User: The target is a eukaryotic glutaredoxin domain-containing protein: MGDCFSSGGGGEGSSGVSKEDAKKLVDDEIAGNKVVVFSKSYCPHCKKAKAALDSIGVEYKVIELDGRGDCDTIQDYLNQLTGARTVPRVFIDGKCIGGGSETVALKNSGELQKMIASTNPLPTKVEGAEEEGGGGGGGLHHD

The starting antibody Fv, with heavy (HC) and light (LC) chains each numbered sequentially, is: VH: QITLKESGPTLVKPTQTLTLTCTFSGFSSDDDVDDDSWIRQPPGKALEWLALIDYNDKKSNNPSLKSRLTVTKDTSKNQVVLTMTNMDPVDTATYYCARLDLDDLRYYWGQGTLVTVSS VL: DIQMTQSPSSLSTSVGDRVTITCRASQGIDDGLAWYQQKPGKAPKLLIYEASTLQSGVASRFSGSGSGTDFTFTISSLQPEDVATYFCQQERGGTYTFGQGTKLEIK

A model of the two together, with the target as the first chain:
Amino acid sequence: MGDCFSSGGGGEGSSGVSKEDAKKLVDDEIAGNKVVVFSKSYCPHCKKAKAALDSIGVEYKVIELDGRGDCDTIQDYLNQLTGARTVPRVFIDGKCIGGGSETVALKNSGELQKMIASTNPLPTKVEGAEEEGGGGGGGLHHD
Amino acid sequence: QITLKESGPTLVKPTQTLTLTCTFSGFSSDDDVDDDSWIRQPPGKALEWLALIDYNDKKSNNPSLKSRLTVTKDTSKNQVVLTMTNMDPVDTATYYCARLDLDDLRYYWGQGTLVTVSS
Amino acid sequence: DIQMTQSPSSLSTSVGDRVTITCRASQGIDDGLAWYQQKPGKAPKLLIYEASTLQSGVASRFSGSGSGTDFTFTISSLQPEDVATYFCQQERGGTYTFGQGTKLEIK
């Protein structure tokens, strides 16, 4: 169990966010950023996943769901997209690699580092592939 | 085995600056992944969070006290230091340090140190 | 700031009884709530985090539930060693606010 659970406590005000808007937000973020972490700031499992990424120098975009009016709607879409509603939800090149436990396991095996390196725009085998993607991942951490 | 120990003065005069040190021992060598906090408790009253420094050295202070508080971390000494300026008798409290260890996902607290602010 | 309102402020009951303590947040905090036990002269001890997750090594008679703004802490069968003050704490957004506490005593 490497994920934090969220009880759906939002009323109609929280659920007033359109499912199409939540889908667009998620799809745009995972398409526009090399590494994306959907997170809750207080969740120990989310902190552990971020620490794994930090330990290997990966720049990533964090979407903190706690305190957002669309939190439940986003998690519902993440569940539809990945099969899991829980945070953290970690994406590399638009593909979900799992949650906190999966991220740590991939880091410990060395596979996380390879996934980061292999996400260059040219999938053909090119010497000297860049490990640093775009610089668009400002705000690497929230707190 | 695992301990957090608060150290510093137990008596401070009004207007003085309090400096407290939390020393960590018994934690694993992977202790670079921790969130450390300072909390206080006036006698007979509720706990009050003061400050946090996370594993990336990002700091947050209680907004009602933010101008008075500084938290710093010295990983070479396994220490976190709280500095609180312009002490007043209402700041008399037991001061605790606490750690969330992200390796084992456990919260650890020191035993606390009573700081009395009086003339 | 997120205010935490805890009730009751004190409770006196008998060994073996079920104890219920509530905590209300002034705004939604999802499940970002912890429950602490504090015995006289001792540091607080974390019992429950993320509203319902029991900390390792904590007795199973302790439980928590709730999300959003309303949270409940339960001791299923009160034991003599459970005499303490209990606090809730919100964990959301990097600010940590505690309830005023519930002093639990045995009749």
């Amino acid at each position: 169990m490497g994920d934090c659970f969220s009880s759906g406590g939002g009323g109609e005000g929280s659920s007033g966010v359109s499912k199409e808007d939540a889908k667009k937000l998620v799809d745009d973020e995972i398409a526009g950023n090399k590494v994306v972490v959907f997170s809750k700031s207080y969740c120990p499992h989310c902190k552990k996943a971020k620490a794994a990424l930090d330990s290997i120098g990966v720049e990533y975009k964090v979407i903190e769901l706690d305190g957002r009016g669309d939190c439940d709607t986003i998690q519902d879409y993440l569940n539809q997209l990945t099969g899991a509603r829980t945070v953290p939800r970690v994406f590399i090149d638009g593909k979900c690699i799992g949650g906190g436990s999966e991220t740590v396991a991939l880091k410990n095996s060395g596979e996380l580092q390879k996934m980061i390196a292999s996400t260059n725009p040219l999938p053909t085998k090119v010497e000297g592939a860049e490990e640093e993607g775009g610089g668009g991942g400002g705000g690497l951490h929230h707190d | 085995q695992i301990t957090l120990k608060e150290s510093g003065p137990t008596l401070v005069k009004p207007t003085q600056t309090l400096t407290l040190t939390c020393t960590f021992s018994g934690f694993s060598s992977d202790d670079d992944v921790d969130d450390d906090s300072w909390i206080r408790q006036p006698p007979g009253k509720a706990l009050e969070w003061l400050a946090l420094i996370d594993y990336n050295d990002k700091k947050s202070n209680n907004p009602s006290l933010k101008s008075r508080l500084t938290v710093t971390k010295d990983t070479s000494k396994n220490q976190v230091v709280l500095t609180m300026t312009n002490m007043d008798p209402v700041d008399t409290a037991t001061y605790y340090c606490a750690r969330l260890d992200l390796d084992d996902l456990r919260y650890y607290w020191g035993q606390g140190t009573l700081v009395t602010v009086s003339s | 700031d997120i205010q935490m309102t805890q009730s009751p402020s004190s409770l006196s009951t008998s060994v073996g009884d079920r104890v219920t303590i509530t905590c209300r947040a002034s705004q939604g905090i999802d499940d970002g709530l912890a429950w602490y036990q504090q015995k006289p002269g001792k540091a607080p001890k974390l019992l429950i985090y993320e509203a319902s997750t029991l900390q390792s090594g904590v007795a199973s008679r302790f439980s928590g539930s709730g999300s959003g703004t309303d949270f409940t802490f339960t001791i299923s069968s009160l034991q003599p060693e459970d005499v303490a003050t209990y606090f809730c704490q919100q964990e959301r957004g990097g600010t940590y606010t505690f309830g005023q506490g519930t002093k639990l005593e045995i009749k």

Reply: All structures and binding effects described here are predicted, not measured.

User: What does glutamate in place of HC Leu105 do?

Reply: It comes out about level, so the starting design remains the reference. Leucine rests against target Pro44 and His45. Glutamate keeps both contacts, hydrogen-bonds to His45 and forms a salt bridge with target Lys48 as the pose shifts, yet these additions bring no clear advantage.

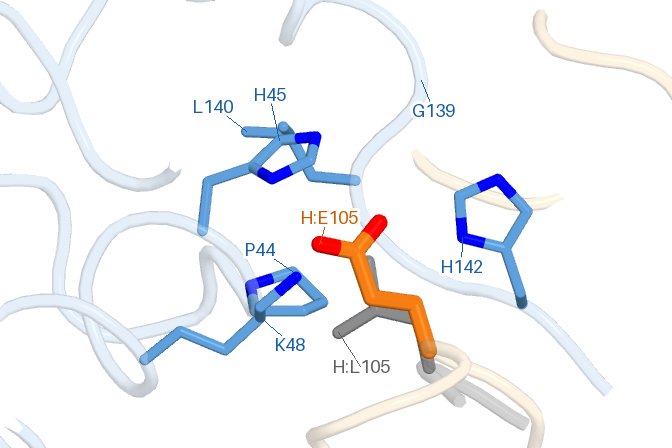
Glutamate replaces HC Leu105 near target Pro44, His45 and Lys48, with the old side chain gray, the new orange and the target's residues blue. Throughout, dashed lines are the polar contacts of just the one model drawn; the text follows the consensus of the predictions, so the two can differ.

User: And aspartate in place of both HC Tyr55 and HC Leu102?

Reply: The pair falls far behind in the prediction, with no reliable pose. Tyrosine lies against target Ala51 and leucine against target Lys47. Short, charged side chains may replace that packing poorly, though neither change is isolated.

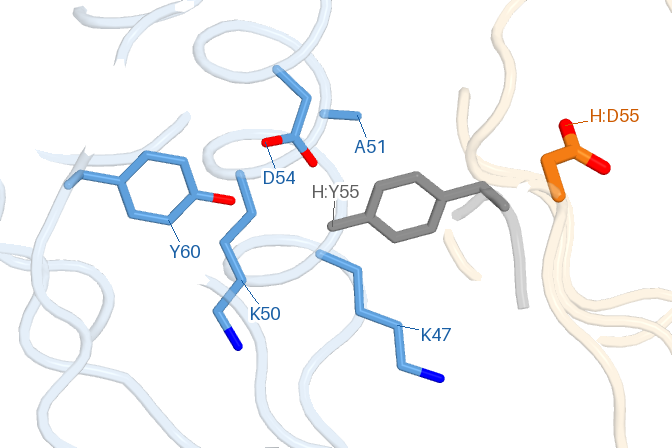
Aspartate replaces HC Tyr55, overlaid on the earlier pose near target Ala51 and Asp54.

User: How about tyrosine in place of LC Asp30, with aspartate in place of LC Glu91?

Reply: This round comes out behind. LC Asp30 only grazes target Tyr42, Asp66 and Gly67, while LC Glu91 leans on Tyr42. The variant cannot be placed confidently, leaving the cause unclear.

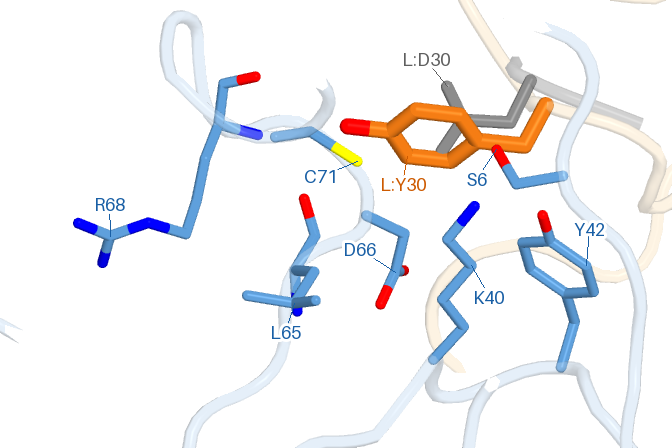
Tyrosine replaces LC Asp30, overlaid on the earlier pose near target Lys40, Tyr42 and Asp66.

User: Isoleucine in place of HC Val33, and arginine in place of HC Leu102?

Reply: The prediction puts them far behind, without a dependable pose. The original residues contact target Ala51 and Lys47, respectively. Arginine might repel that lysine, or the larger isoleucine might crowd the helix.

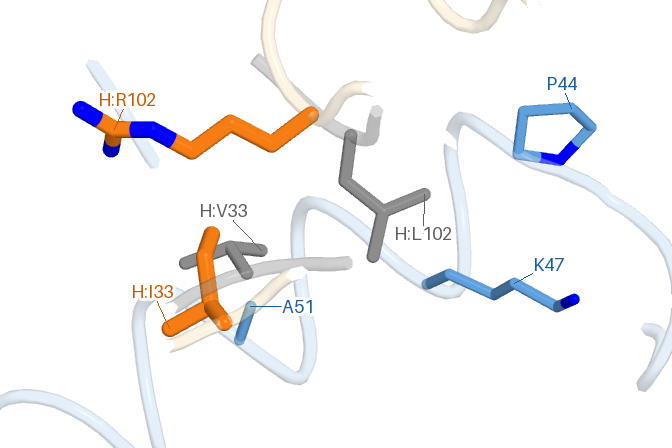
Isoleucine and arginine replace HC Val33 and Leu102, overlaid on the earlier pose near target Lys47 and Ala51.

User: What about lysine in place of LC Asp31?

Reply: It comes out ahead in the prediction and becomes the reference. Aspartate, in CDR-L1, hydrogen-bonds to target Tyr42; lysine lies against Tyr42 and target Ser7, with a backbone hydrogen bond to Tyr42. The pose shifts, and LC Asp30 gains packing and a hydrogen bond with that tyrosine too. Lysine's long hydrocarbon stem may suit the aromatic ring.

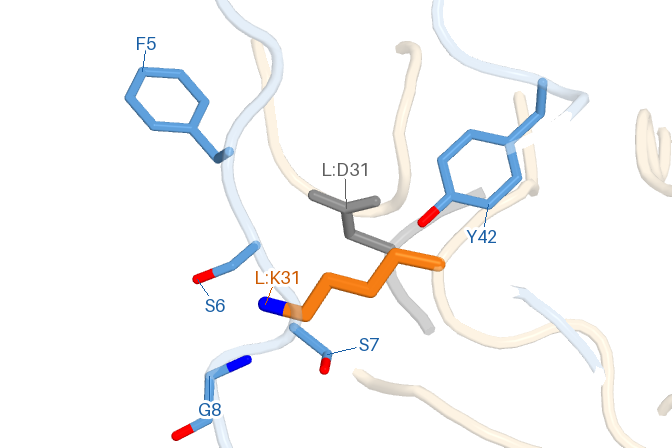
Lysine replaces LC Asp31 near target Ser7 and Tyr42.

User: Glycine in place of HC Asp57, plus glutamate in place of LC Lys31?

Reply: Together they come out behind. HC position 57 has no lasting target contact either way. Glutamate gives up lysine's hold on target Tyr42 and merely brushes target Phe5 and Ser7, while LC Asp30 loses its Tyr42 hydrogen bond. That suggests the LC change, although glycine could also loosen its own loop.

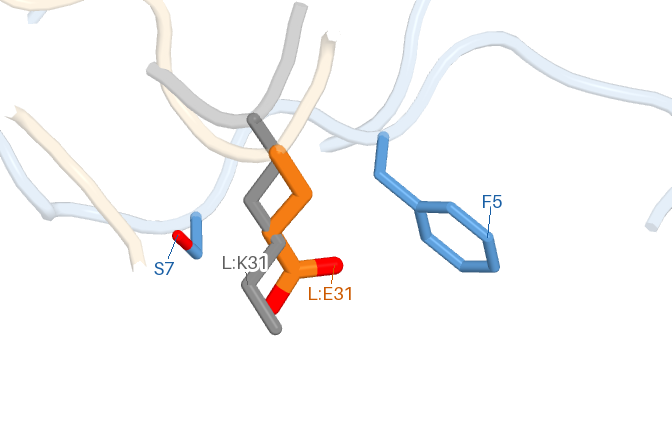
Glutamate replaces LC Lys31 near target Phe5 and Ser7, with the old binder overlaid on the new pose.

User: How does arginine in place of LC Asp30 fare?

Reply: It lands far behind, with no trustworthy pose. In the reference, aspartate forms a salt bridge with target Lys40 and a hydrogen bond with target Tyr42. Reversing the charge probably turns attraction to Lys40 into repulsion.

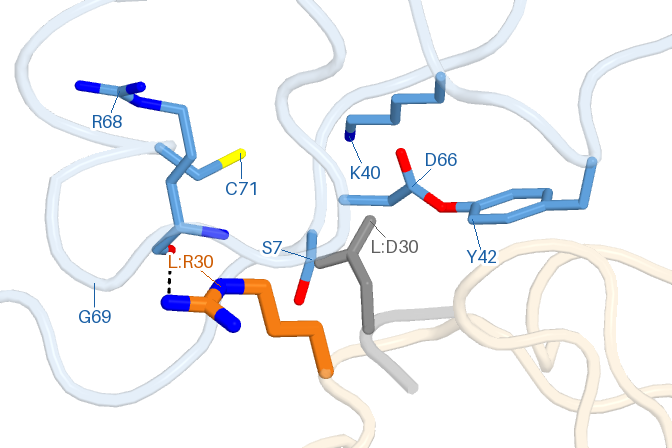
Arginine replaces LC Asp30 near target Lys40, Tyr42 and Asp66.

User: Arginine in place of HC Tyr55, with isoleucine in place of HC Leu105?

Reply: This pair comes out ahead, and both changes join the reference. Arginine, in CDR-H2, still touches target Ala51 and trades tyrosine's hydrogen bonds for a salt bridge with target Asp54. Isoleucine keeps leucine's contacts with target Pro44, His45 and Lys48. The pose shifts, and HC Asp31 loses its salt bridge with target Lys107. The new charge pairing may help, but neither change can take sole credit.

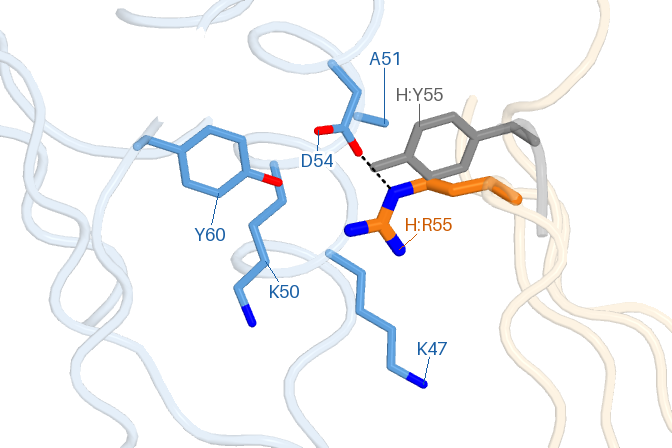
Arginine replaces HC Tyr55 near target Ala51 and Asp54.

User: Tyrosine in place of HC Ile105, and arginine in place of LC Asp30?

Reply: They come out far behind, and the pose is uncertain. Arginine again removes the acidic partner of target Lys40, which may suffice to explain it. Whether tyrosine fits isoleucine's spot against target Pro44 and His45 remains unknown.

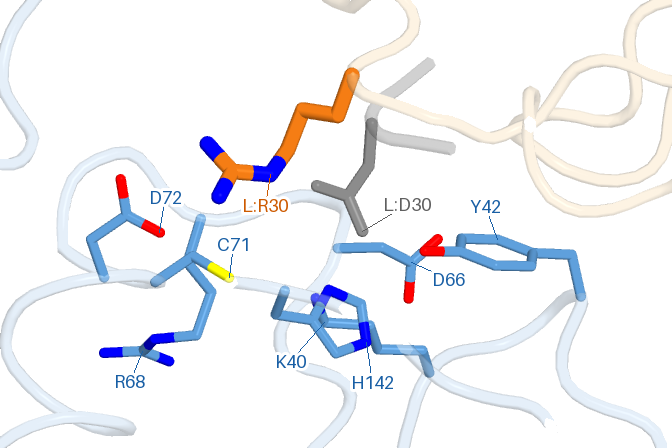
Arginine replaces LC Asp30, overlaid on the earlier pose near target Lys40 and Tyr42.

User: What of glutamate in place of HC Leu102, with phenylalanine in place of LC Asp30?

Reply: The prediction leaves this variant far behind, with no convincing placement. Phenylalanine cannot reproduce aspartate's salt bridge with target Lys40. Glutamate might pair with target Lys47, but may sacrifice leucine's packing there. Either change could be responsible.

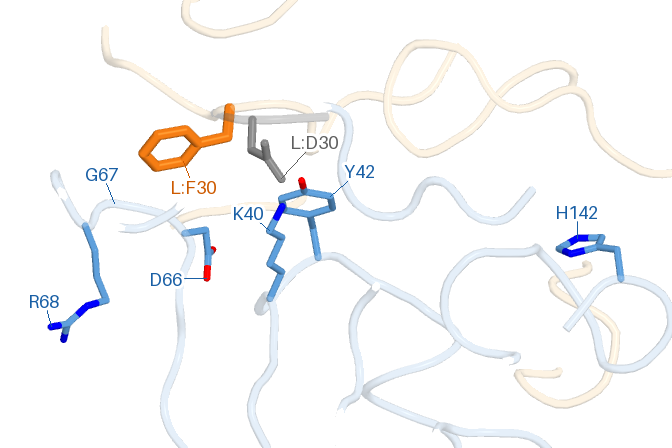
Phenylalanine replaces LC Asp30 near target Lys40, Tyr42 and Asp66.

User: Glutamate in place of HC Asp103?

Reply: It comes out about even, so the reference stands. Both residues make a backbone hydrogen bond with target Lys48, which plausibly depends little on side-chain length.

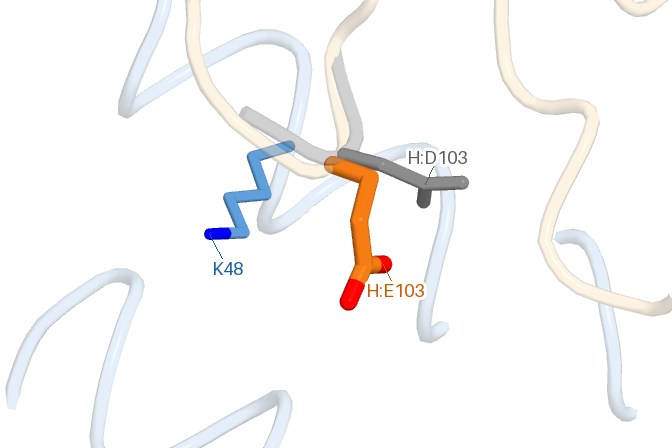
Glutamate replaces HC Asp103 near target Lys48.

User: And leucine in place of LC Glu91?

Reply: Leucine comes out ahead in the prediction and enters the reference. Glutamate, in CDR-L3, only skims target Ser41 and Tyr42, and leucine only skims Tyr42, so direct contacts explain little. The benefit may be indirect: the pose shifts, and HC Asp31, Asp35 and Leu100 gain packing against target Ser55, Lys47 and Pro44, respectively.

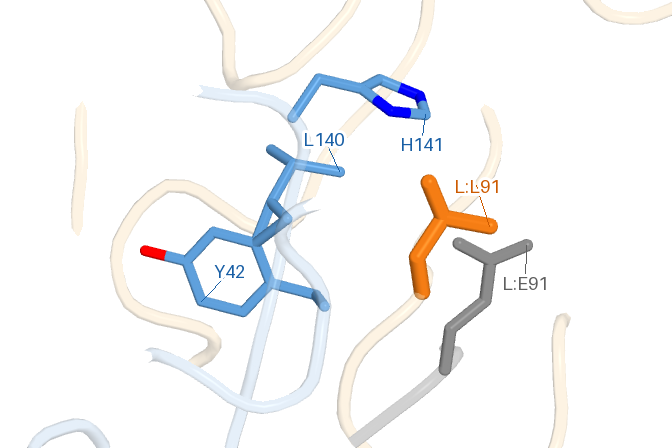
Leucine replaces LC Glu91 near target Tyr42.

User: Glutamate in place of LC Asp30, with arginine in place of LC Tyr49?

Reply: The round comes out roughly level, and neither change is kept. Glutamate preserves the bonds to target Lys40 and Tyr42 but approaches the like-charged target Asp72. Arginine, in the framework, still meets target Pro44 but lacks tyrosine's hydrogen bond to target His45.

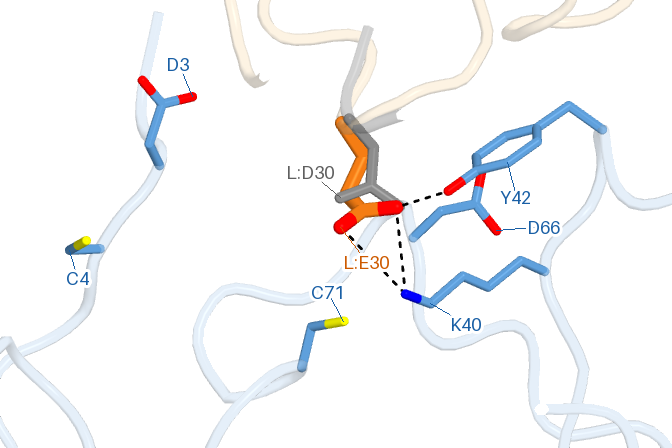
Glutamate replaces LC Asp30 near target Lys40, Tyr42 and Asp66.

User: Glutamate in place of HC Arg106?

Reply: The prediction is about even, leaving the reference unchanged. Neither residue consistently reaches the target, which probably explains why this charge reversal is tolerated.

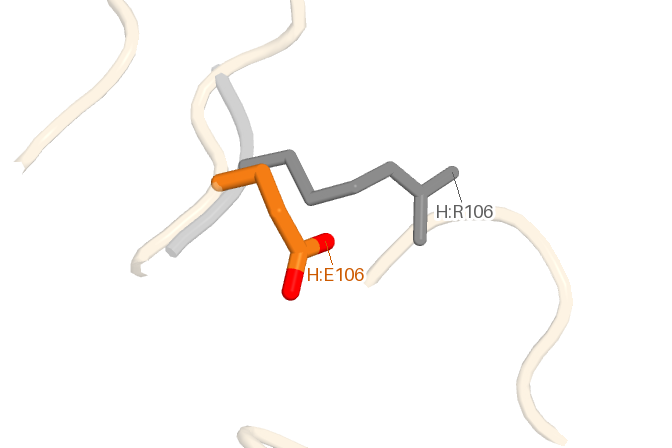
Glutamate replaces HC Arg106, with no target residue close enough to draw.

User: What does glutamate in place of HC Asp54 do?

Reply: It comes out about level and is not kept. Aspartate makes no stable target contact, and glutamate just grazes target Lys47. As the pose shifts, HC Val33 gains packing against target Ala51 while HC Asp31, Asp35 and Leu102 lose some, so the effects may cancel.

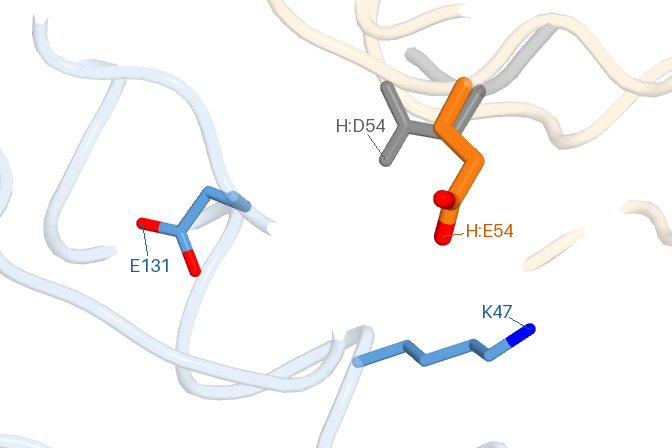
Glutamate replaces HC Asp54 near target Lys47, with the old binder overlaid on the new pose.

User: Which design is best overall?

Reply: The one carrying HC Arg55, HC Ile105, LC Lys31 and LC Leu91, which comes out far ahead of the start in the prediction: VH: QITLKESGPTLVKPTQTLTLTCTFSGFSSDDDVDDDSWIRQPPGKALEWLALIDRNDKKSNNPSLKSRLTVTKDTSKNQVVLTMTNMDPVDTATYYCARLDLDDIRYYWGQGTLVTVSS VL: DIQMTQSPSSLSTSVGDRVTITCRASQGIDKGLAWYQQKPGKAPKLLIYEASTLQSGVASRFSGSGSGTDFTFTISSLQPEDVATYFCQQLRGGTYTFGQGTKLEIK

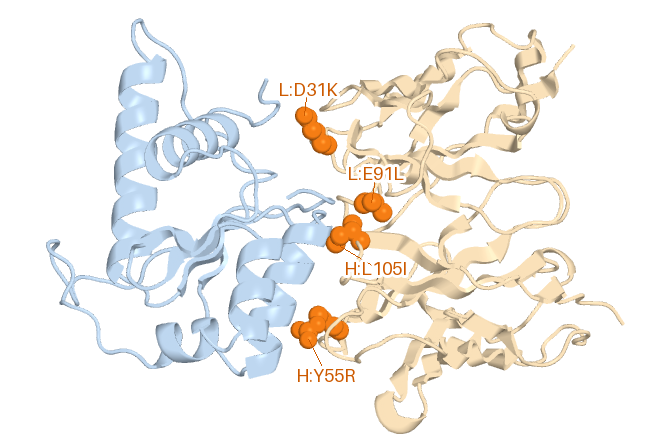
The final complex shows the target in pale blue, the binder in pale orange and the changed side chains as orange spheres.

User: What does this target want from a binder?

Reply: Along the target's loops, the predictions favor an acid at LC 30 for Lys40 and Tyr42, and lysine at LC 31 against Tyr42, while LC Arg92 pairs with Asp66. They also prefer leucine to glutamate at LC 91.

Along the target's helix, they favor aliphatic side chains at HC 102 and 105, covering Pro44, His45, Lys47 and Lys48, although glutamate is tolerated at HC 105. Complementary charges accompany them: HC Asp35 meets target Lys47, and HC Arg55, favored together with HC Ile105, meets target Asp54.

The predictions argue against arginine at LC 30 and acids at LC 31. Aromatics at LC 30 and charges at HC 102 also look unfavorable, though that evidence comes only from paired changes.